Target, an SRR1-like domain-containing protein from Candida: MDYGQIIRTSKLFQDISLSLENIEISTIRCLALGSPSESKNARFQLALLIELQQLLDAEVSLYDPIFNEKDNEILKDFTIEKEFTSDSSKTLYFLPHASLELTEEVLNTNQPKYFLANDVIAHTDRLTKKKLADNYPTLSIIVHLLGENKVDDGFTRVSRKRFKEPVITYDIDSVYFDKVQISRYLHTNKNDAWGTSFTDLAYHYIS

Starting binder, a nanobody (VHH): DVQLVESGGGLVQPGGSLRLSCAASESIRGLLILAWYRQGPGEQRELVAVISNLKRPSYADSVKGRFTISRDNAKNMVYLLMSNLRPEDTAVYYCNRAEKPPWGQGTQVTVSS

The two are predicted to dock like this:
């Protein structure tokens, strides 16, 4: 199976390429890739990483603690490094299947501007606003800012429940950003070839 | 927005060749990918070939080895050289960037004896 050919000719890759136009990216930092030797999903995620590298002519920095000996051989031509010093203005962060904990850590430590990862709305939807704010403060602010932007799509979600979540006070001044935009790939992130490898993948611009 | 205009289609015999041209209204240097698509009668539009800003091409399996995509950033042109044409290549051919509307009028390619 030619994983690269499948990615290169996909609508998903076309849509991601549109999202990244006119952005100067010199480095891709990839976390939570998974194990290419053990997982077909990880092999497709690696293929996307390789195609992004070639599209952007970028250097790649990888890390996932799950990498085994076979993975290190597959990835031998990449830089594998746990610690990464960020120039967020020229780095694309690619986190294809990160936990909320890792996502929060990356936001706080590396302060990404260009963030290709799980749709933060979809990924946090299982938590109440209070639980999200208590456990993942930076993610909570991102979700809050994205919620404010929904008002202009012609539909306003009206709560039908008698009880509402407690009012949350968001400390916008505590984070490195004041604006977030999201591009979703809802119609193209699934197909028969890669199945669920890119479920809820989205591009976030954090500025 | 960049407007893309297709030309160069026509009637050819099986085994023949054609070169399609796509002229852009503005610079294409910043466009990460450009592609050719085709739509046969009663069919959905399908990807034929894609080329990156670094001139790396990729092809649908049905045309691999027979078609060549190229881009000339200085002239703001994208080309599709079609060789060893078959009746099933009959379609309207479109040039676009990532299936982003609006589509051009396309250029008709008809392969028939």
């Amino acid at each position: 199976m030619d994983y690269g050919q499948i990615i290169r000719t996909s609508k998903l890759f076309q849509d991601i390429s549109l999202s990244l136009e006119n952005i100067e990216i010199s480095t891709i930092r990839c976390l939570a890739l998974g194990s290419p030797s053990e997982s077909k999903n990880a092999r497709f995620q690696l293929a996307l990483l390789i195609e992004l590298q070639q599209l952007l002519d970028a250097e790649v920095s990888l890390y996932d603690p799950i990498f085994n000996e076979k993975d290190n051989e597959i990835l031998k031509d990449f830089t594998i490094e746990k610690e990464f010093t960020s120039d967020s203005s020229k780095t694309l962060y690619f986190l294809p299947h990160a936990s909320l904990e890792l996502t929060e850590e990356v936001l706080n430590t590396n302060q990404p501007k260009y963030f290709l990862a799980n749709d933060v709305i979809a990924h946090t939807d299982r938590l109440t606003k209070k639980k999200l704010a208590d456990n993942y403060p930076t993610l909570s602010i991102i979700v809050h800012l994205l919620g404010e932007n929904k008002v202009d799509d012609g539909f306003t979600r009206v709560s039908r429940k008698r009880f509402k979540e407690p009012v949350i006070t968001y400390d916008i001044d505590s984070v490195y950003f004041d604006k977030v935009q999201i591009s979703r790939y809802l119609h193209t992130n699934k197909n028969d070839a890669w199945g669920t490898s890119f479920t809820d993948l989205a591009y976030h611009y954090i500025s | 927005d960049v407007q893309l205009v297709e030309s160069g289609g026509g009637l050819v015999q099986p085994g023949g060749s054609l070169r399609l041209s796509c002229a852009a209204s503005e610079s294409i240097r910043g466009l990460l990918i450009l592609a050719w698509y085709r739509q046969g009668p009663g069919e959905q539009r399908e990807l034929v070939a894609v080329i990156s800003n670094l001139k790396r091409p990729s092809y649908a399996d049905s045309v691999k080895g027979r078609f060549t995509i190229s881009r000339d950033n200085a002239k703001n042109m994208v080309y599709l050289l079609m060789s060893n044409l078959r009746p099933e290549d009959t379609a309207v051919y479109y040039c676009n960037r990532a299936e982003k509307p609006p589509w051009g009028q396309g250029t008709q390619v008809t392969v028939s004896s």

Residues are numbered sequentially along each chain, not by an antibody scheme. The site on the target is mostly helical, comprising Q5, R8, T9, K11, F13, Q14, D15, S17, L18, L20, Q54, L55 and L56, along with loop residues E21 and D57. At the start, the binder's CDR1 lies around target S17 and E21, CDR2 runs from target Q5 and R8 to Q54 and D57, and CDR3 meets target K11, Q14, L18 and E21.

Every structure here is predicted, and every effect comes from comparing computed interfaces, with nothing measured. Each mutant is made from the best design so far, the incumbent, and judged against it.

## Mutant 1: position 58

What does S58->R do in the binder's CDR2?

Result: Computed binding drops sharply. S58 rests against target R8 and hydrogen bonds to it, whereas the mutant cannot be placed on the target with confidence. Arginine probably brings too much bulk, and a like charge, to a spot that suits a small hydroxyl group. The starting design remains the incumbent.

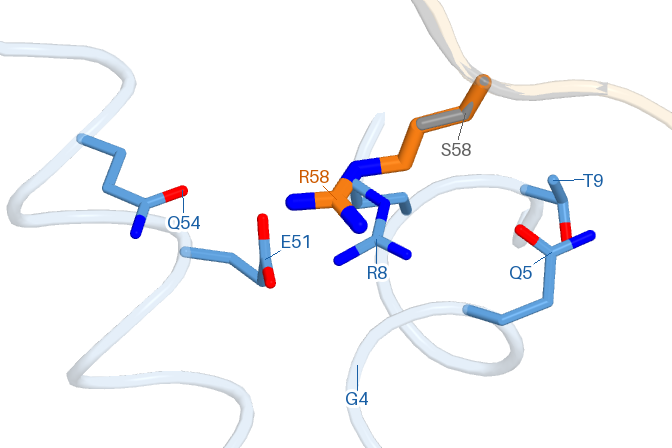
S58->R laid onto the earlier pose near target R8, T9 and E51, with the old side chain gray, the new one orange and target residues blue. Throughout, dashed lines are the polar contacts of just the one model drawn; only those that persist from model to model count as bonds in the text.

## Mutant 2: positions 53 and 56

How does the CDR2 pair N53->T + R56->N compare?

Result: By the model, this mutant is less likely to bind. Binder R56 forms a salt bridge with target E51, hydrogen bonds to Q54 and lies against Q54 and the like-charged R8. The shorter asparagine keeps no lasting contact, while binder residue 53 grazes target L55 either way. Lost reach at 56 is a plausible cause, though the mutations are not separated. Neither is kept.

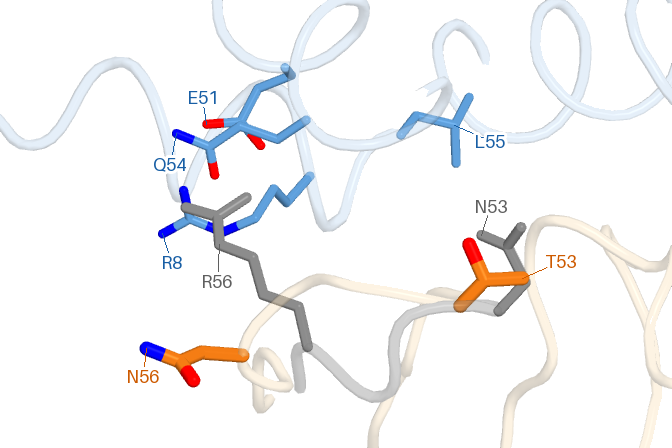
R56->N + N53->T, shown with target R8, E51, Q54 and L55.

## Mutant 3: position 53

What happens with N53->I alone?

Result: Computed binding goes down. Isoleucine only brushes target L55, as asparagine does, so the added hydrophobic surface finds little to cover. In CDR3, binder A98 also loses its packing on target L18, a distant change that the local contacts do not explain. The incumbent stands.

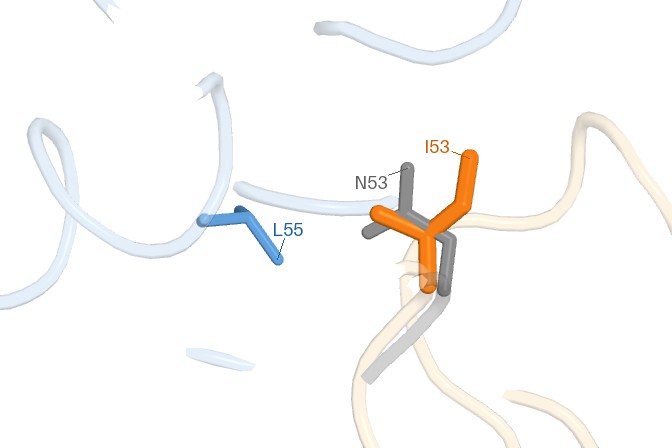
N53->I beside target L55.

## Mutant 4: position 31

How does the binder respond to L31->F in CDR1?

Result: Computed binding goes up. Leucine hardly reaches target E21, but phenylalanine packs against it, perhaps because the broad ring can cover the glutamate's methylene groups. Elsewhere, binder framework residue Y37 gains packing on target Q14, and binder L54 slips off target D57. This mutant becomes the incumbent.

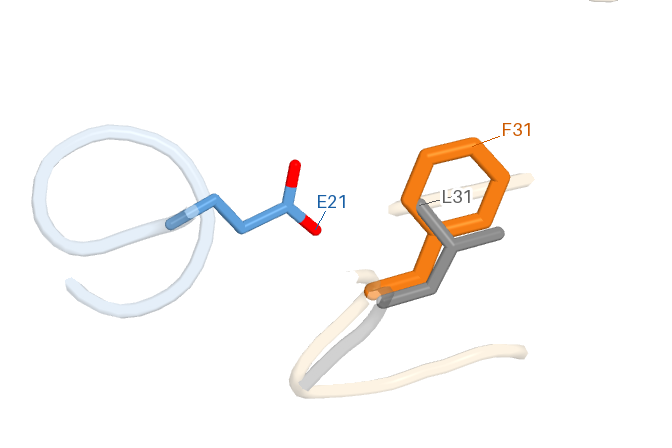
L31->F beside target E21.

## Mutant 5: position 50

What follows from V50->E in CDR2?

Result: The mutant is far less likely to bind, by the model, and no reliable pose emerges. Binder V50 sits at the edge of contact with target R8, so a salt bridge might seem possible. One reading is that the carboxylate would be partly buried without a well-placed partner. Valine stays.

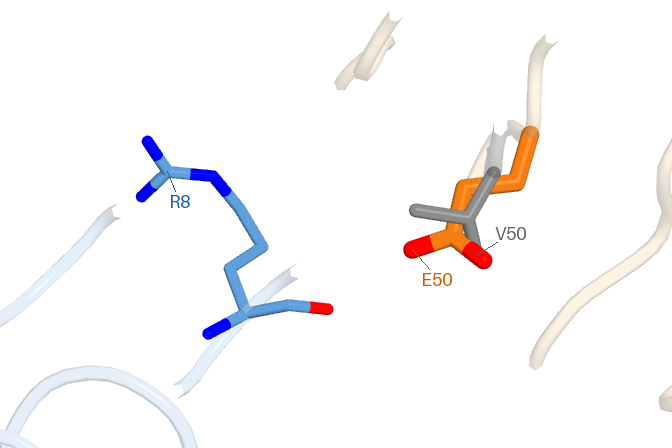
V50->E near target R8.

## Mutant 6: positions 33 and 53

What is the effect of I33->L in CDR1 with N53->V in CDR2?

Result: Computed binding rises steeply. Binder I33 packs on target Q14 and S17, and leucine keeps these while also reaching target F13 and L55. Branching one carbon farther from the backbone seems to carry its methyl groups into this hydrophobic patch. Binder V53 just touches target L55, where asparagine had no stable contact in the incumbent.

The gain comes although binder Y37 loses its packing on target Q14 and binder E99 loses a hydrogen bond to it. The contacts point to L33, but this pair cannot assign the credit. Both mutations are carried forward.

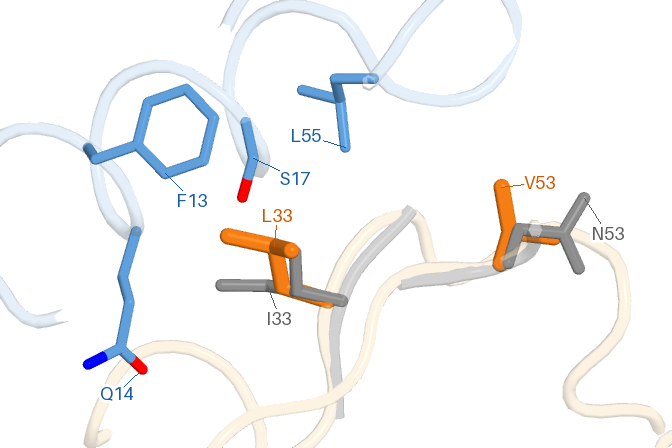
I33->L + N53->V with target F13, Q14, S17 and L55.

## Mutant 7: positions 31 and 59

Where does F31->Q + Y59->R, spanning CDR1 and CDR2, leave the design?

Result: Computed binding falls a long way. Binder F31 only skims target E21 in the present incumbent, and glutamine both packs on it and hydrogen bonds to it. However, binder L32 loses its own packing and backbone hydrogen bond to E21, so Q31 may be displacing a more useful partner.

Binder residue 59 keeps its backbone hydrogen bond to target Q5, and binder R56 gains a hydrogen bond to the backbone of target Q54. New hydrogen bonds evidently need not improve a prediction. Both mutations are dropped.

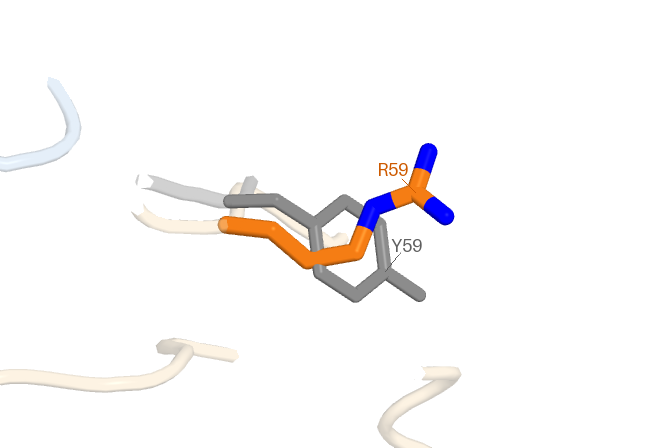
Y59->R, with no target residue close enough to be drawn.

## Mutant 8: positions 31 and 32

How do the CDR1 neighbours F31->R + L32->W fare?

Result: By the model, binding becomes much less likely, and the complex has no dependable pose. Binder L32 nestles among target S17, L20, E21 and L55, with its backbone bonded to E21. Tryptophan may simply be too large for that space. Arginine at 31 could in principle pair with target E21, but its own effect cannot be read here. The incumbent is unchanged.

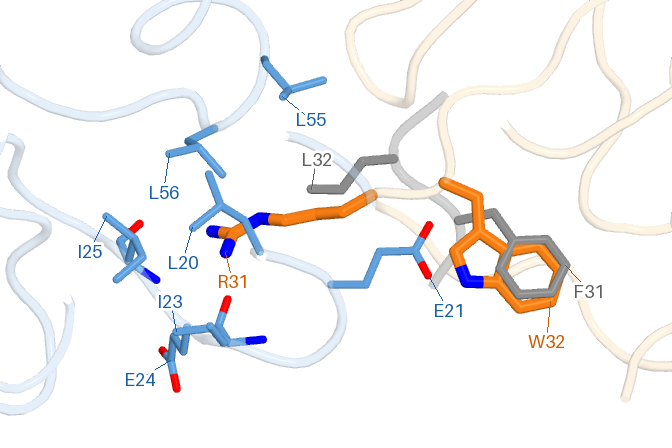
F31->R + L32->W laid onto the earlier pose, near target L20, E21, L55 and L56.

## Mutant 9: position 59

What does Y59->V do in CDR2?

Result: Computed binding stays about level. The hydrogen bond to target Q5 uses the binder's backbone, so valine makes it just as tyrosine and arginine do. The ring appears to add little, which hints that position 31 mattered more in mutant 7, although arginine's charge at 59 could also have counted. Y59 is retained.

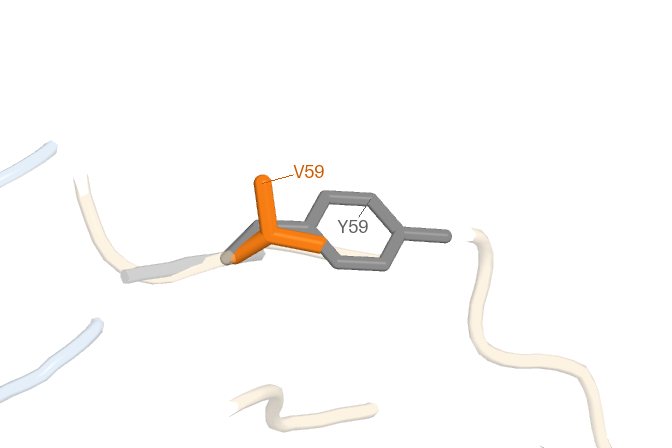
Y59->V, with no target residue near enough to appear.

## Mutant 10: positions 31 and 33

What comes of F31->Y + L33->V in CDR1?

Result: There is a large fall in computed binding. Tyrosine packs on target E21 more than phenylalanine does, but valine at 33 holds only target S17, giving up F13, Q14 and L55. The shorter side chain probably leaves that patch unfilled, though a cost from the tyrosine hydroxyl cannot be excluded. The pair is discarded.

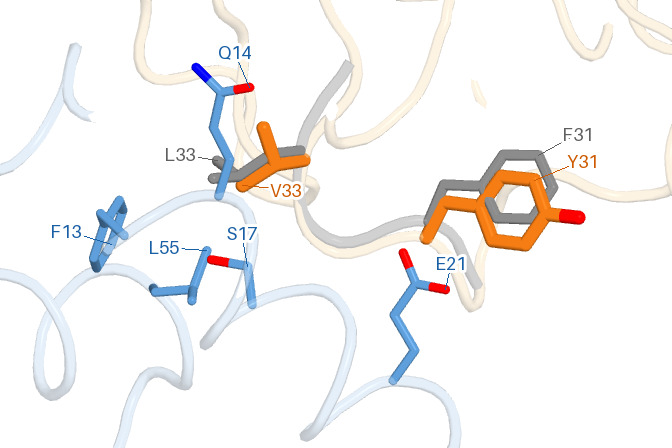
L33->V + F31->Y with target F13, Q14, S17, E21 and L55.

## Mutant 11: positions 56 and 98

How does R56->Q in CDR2 combine with A98->F in CDR3?

Result: The model finds this mutant far less likely to bind and gives it no trustworthy pose. Binder A98 lies against target Q14 and L18, close enough for backbone hydrogen bonds to K11 and Q14. A phenyl ring could force CDR3 away from that helix. The mutant also replaces binder R56, which packs on target Q54, so either mutation may be responsible. Neither goes forward.

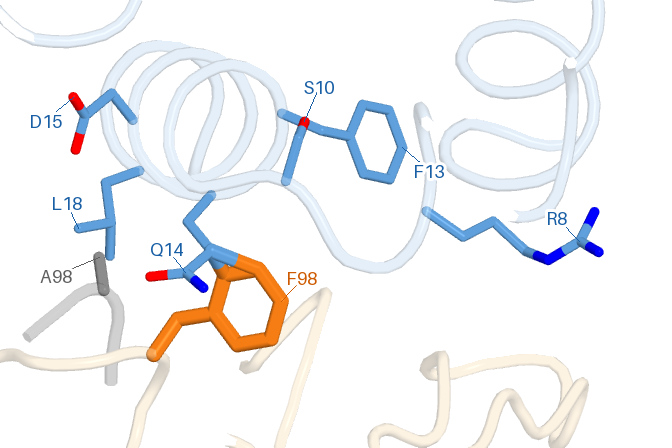
A98->F among target F13, Q14, D15 and L18.

## Mutant 12: positions 56 and 100

What about R56->I in CDR2 with K100->T in CDR3?

Result: Computed binding goes down markedly. Isoleucine barely meets target Q54, on which arginine packs. At binder position 100, lysine brushes target L18 and threonine brushes K11 and L18. The weaker contact at 56 may contribute, as may the removal of positive charges, but such modest contact changes do not account for the size of the drop. The incumbent holds.

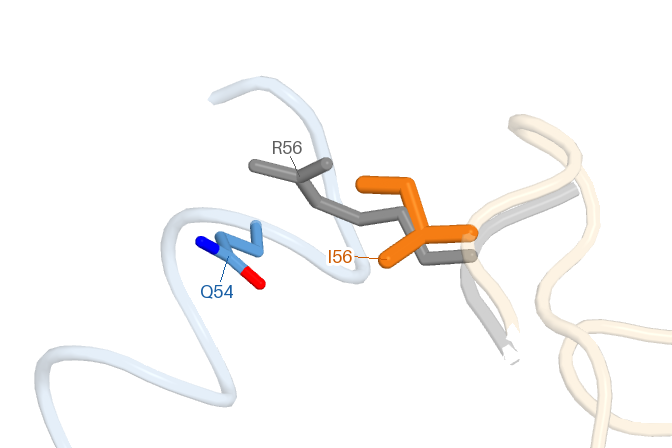
R56->I beside target Q54.

## Mutant 13: positions 54 and 56

How does CDR2 respond to L54->F + R56->K?

Result: This mutant is less likely to bind, by the model. Binder L54 is back against target D57 in the incumbent, and phenylalanine keeps that contact while adding target L55. Lysine preserves the charge at binder position 56 but only grazes target Q54. Arginine's length and flat guanidinium group may therefore matter beyond its charge, though F54 could share the blame. Both are set aside.

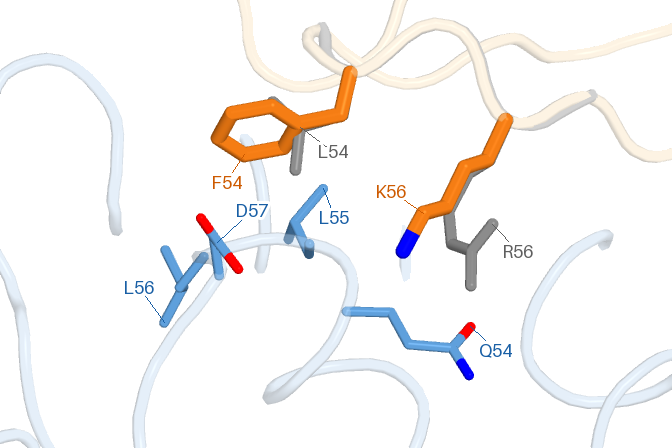
L54->F + R56->K with target Q54, L55, L56 and D57.

## Mutant 14: positions 34 and 54

What is the outcome of L34->M in CDR1 with L54->R in CDR2?

Result: Computed binding increases. Arginine packs on target D57 as leucine does, and a positive charge plausibly suits that acidic neighbour, although no salt bridge is seen. Binder residue 34 has no consistent target contact before or after, so any effect of methionine is likely indirect. The contacts do not show which mutation helps, and both enter the new incumbent.

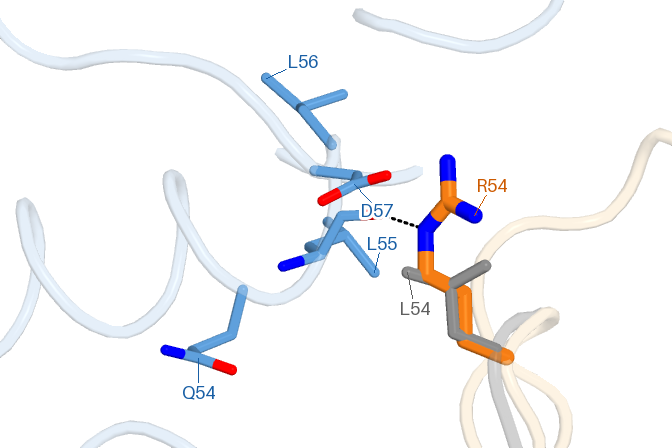
L54->R with target Q54, L55, L56 and D57.

## Mutant 15: position 33

What does L33->A do in CDR1?

Result: Computed binding plunges. Leucine packs on target F13, Q14, S17 and L55, while alanine scarcely touches S17. Backbone hydrogen bonds also vanish, from binder L32 to target E21 and from binder A98 to target Q14. This single mutation shows that L33 matters to the prediction, and suggests that it helps seat both CDR1 and CDR3. Leucine stays.

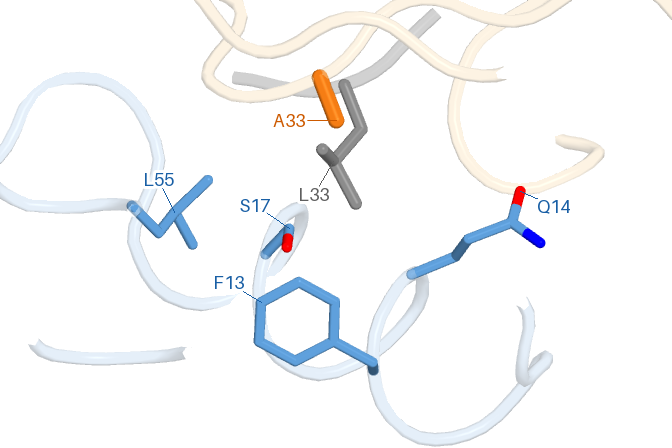
L33->A with target F13, Q14, S17 and L55.

## Mutant 16: position 32

What happens with L32->I in CDR1?

Result: By the model, the mutant is much less likely to bind. Isoleucine packs on the same target residues, S17, L20, E21 and L55, and keeps the backbone hydrogen bond to E21, so the contacts leave the loss unexplained. Branching next to the backbone may strain the loop or fit the surface less closely. The mutation is not kept.

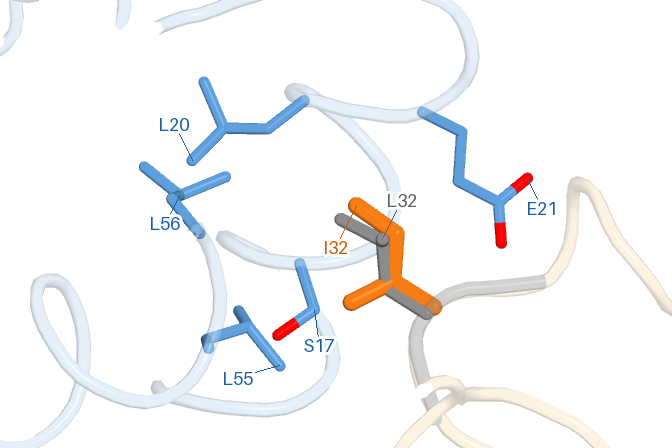
L32->I among target S17, L20, E21, L55 and L56.

## The best design

Mutant 14 is the best overall, carrying L31->F + I33->L + L34->M + N53->V + L54->R. Its computed binding is far above the starting design's, and its interface is predicted with confidence.

Its sequence: DVQLVESGGGLVQPGGSLRLSCAASESIRGFLLMAWYRQGPGEQRELVAVISVRKRPSYADSVKGRFTISRDNAKNMVYLLMSNLRPEDTAVYYCNRAEKPPWGQGTQVTVSS

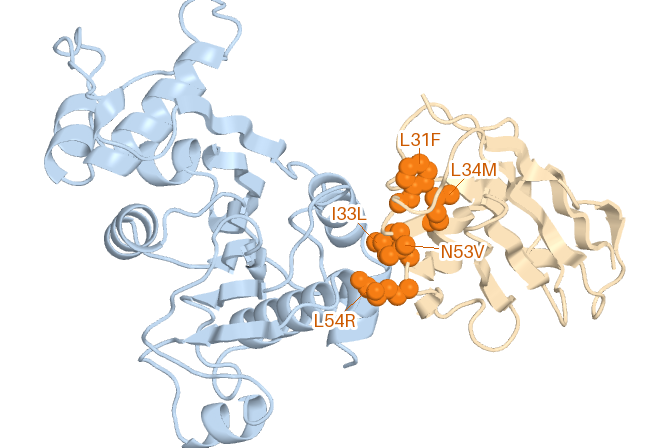
The final complex, with the target pale blue, the binder pale orange and the side chains that differ from the start as orange spheres.

## What this target wants

The predictions favor leucines at binder positions 32 and 33, covering target F13, Q14, S17, L20, E21 and L55. Shape matters here, since leucine beats its isomer at 32, and shorter side chains at 33 lose most of the packing. Phenylalanine is preferred to leucine at 31.

In CDR2, they favor a small S58 hydrogen bonding to target R8, and R56 reaching target Q54. Every mutant replacing R56 does worse, though each carries a second mutation. R54 beside target D57, V53 and CDR1's M34 are supported only as members of pairs. Position 59 bonds through its backbone and tolerates valine.

In CDR3, the favored design keeps a small A98 against target K11, Q14 and L18, and R97 in a salt bridge with target E21. Binder Y37 hydrogen bonds to target Q14 and binder L47 packs on target T9, though these framework residues, like R97, were never varied.

The predictions argue against arginine at 58, glutamate at 50, isoleucine at 32 or 53 and alanine at 33. With less certainty, they also disfavor large aromatic side chains at 32 and 98, and polar contacts from 31 that cost binder L32 its hold on target E21.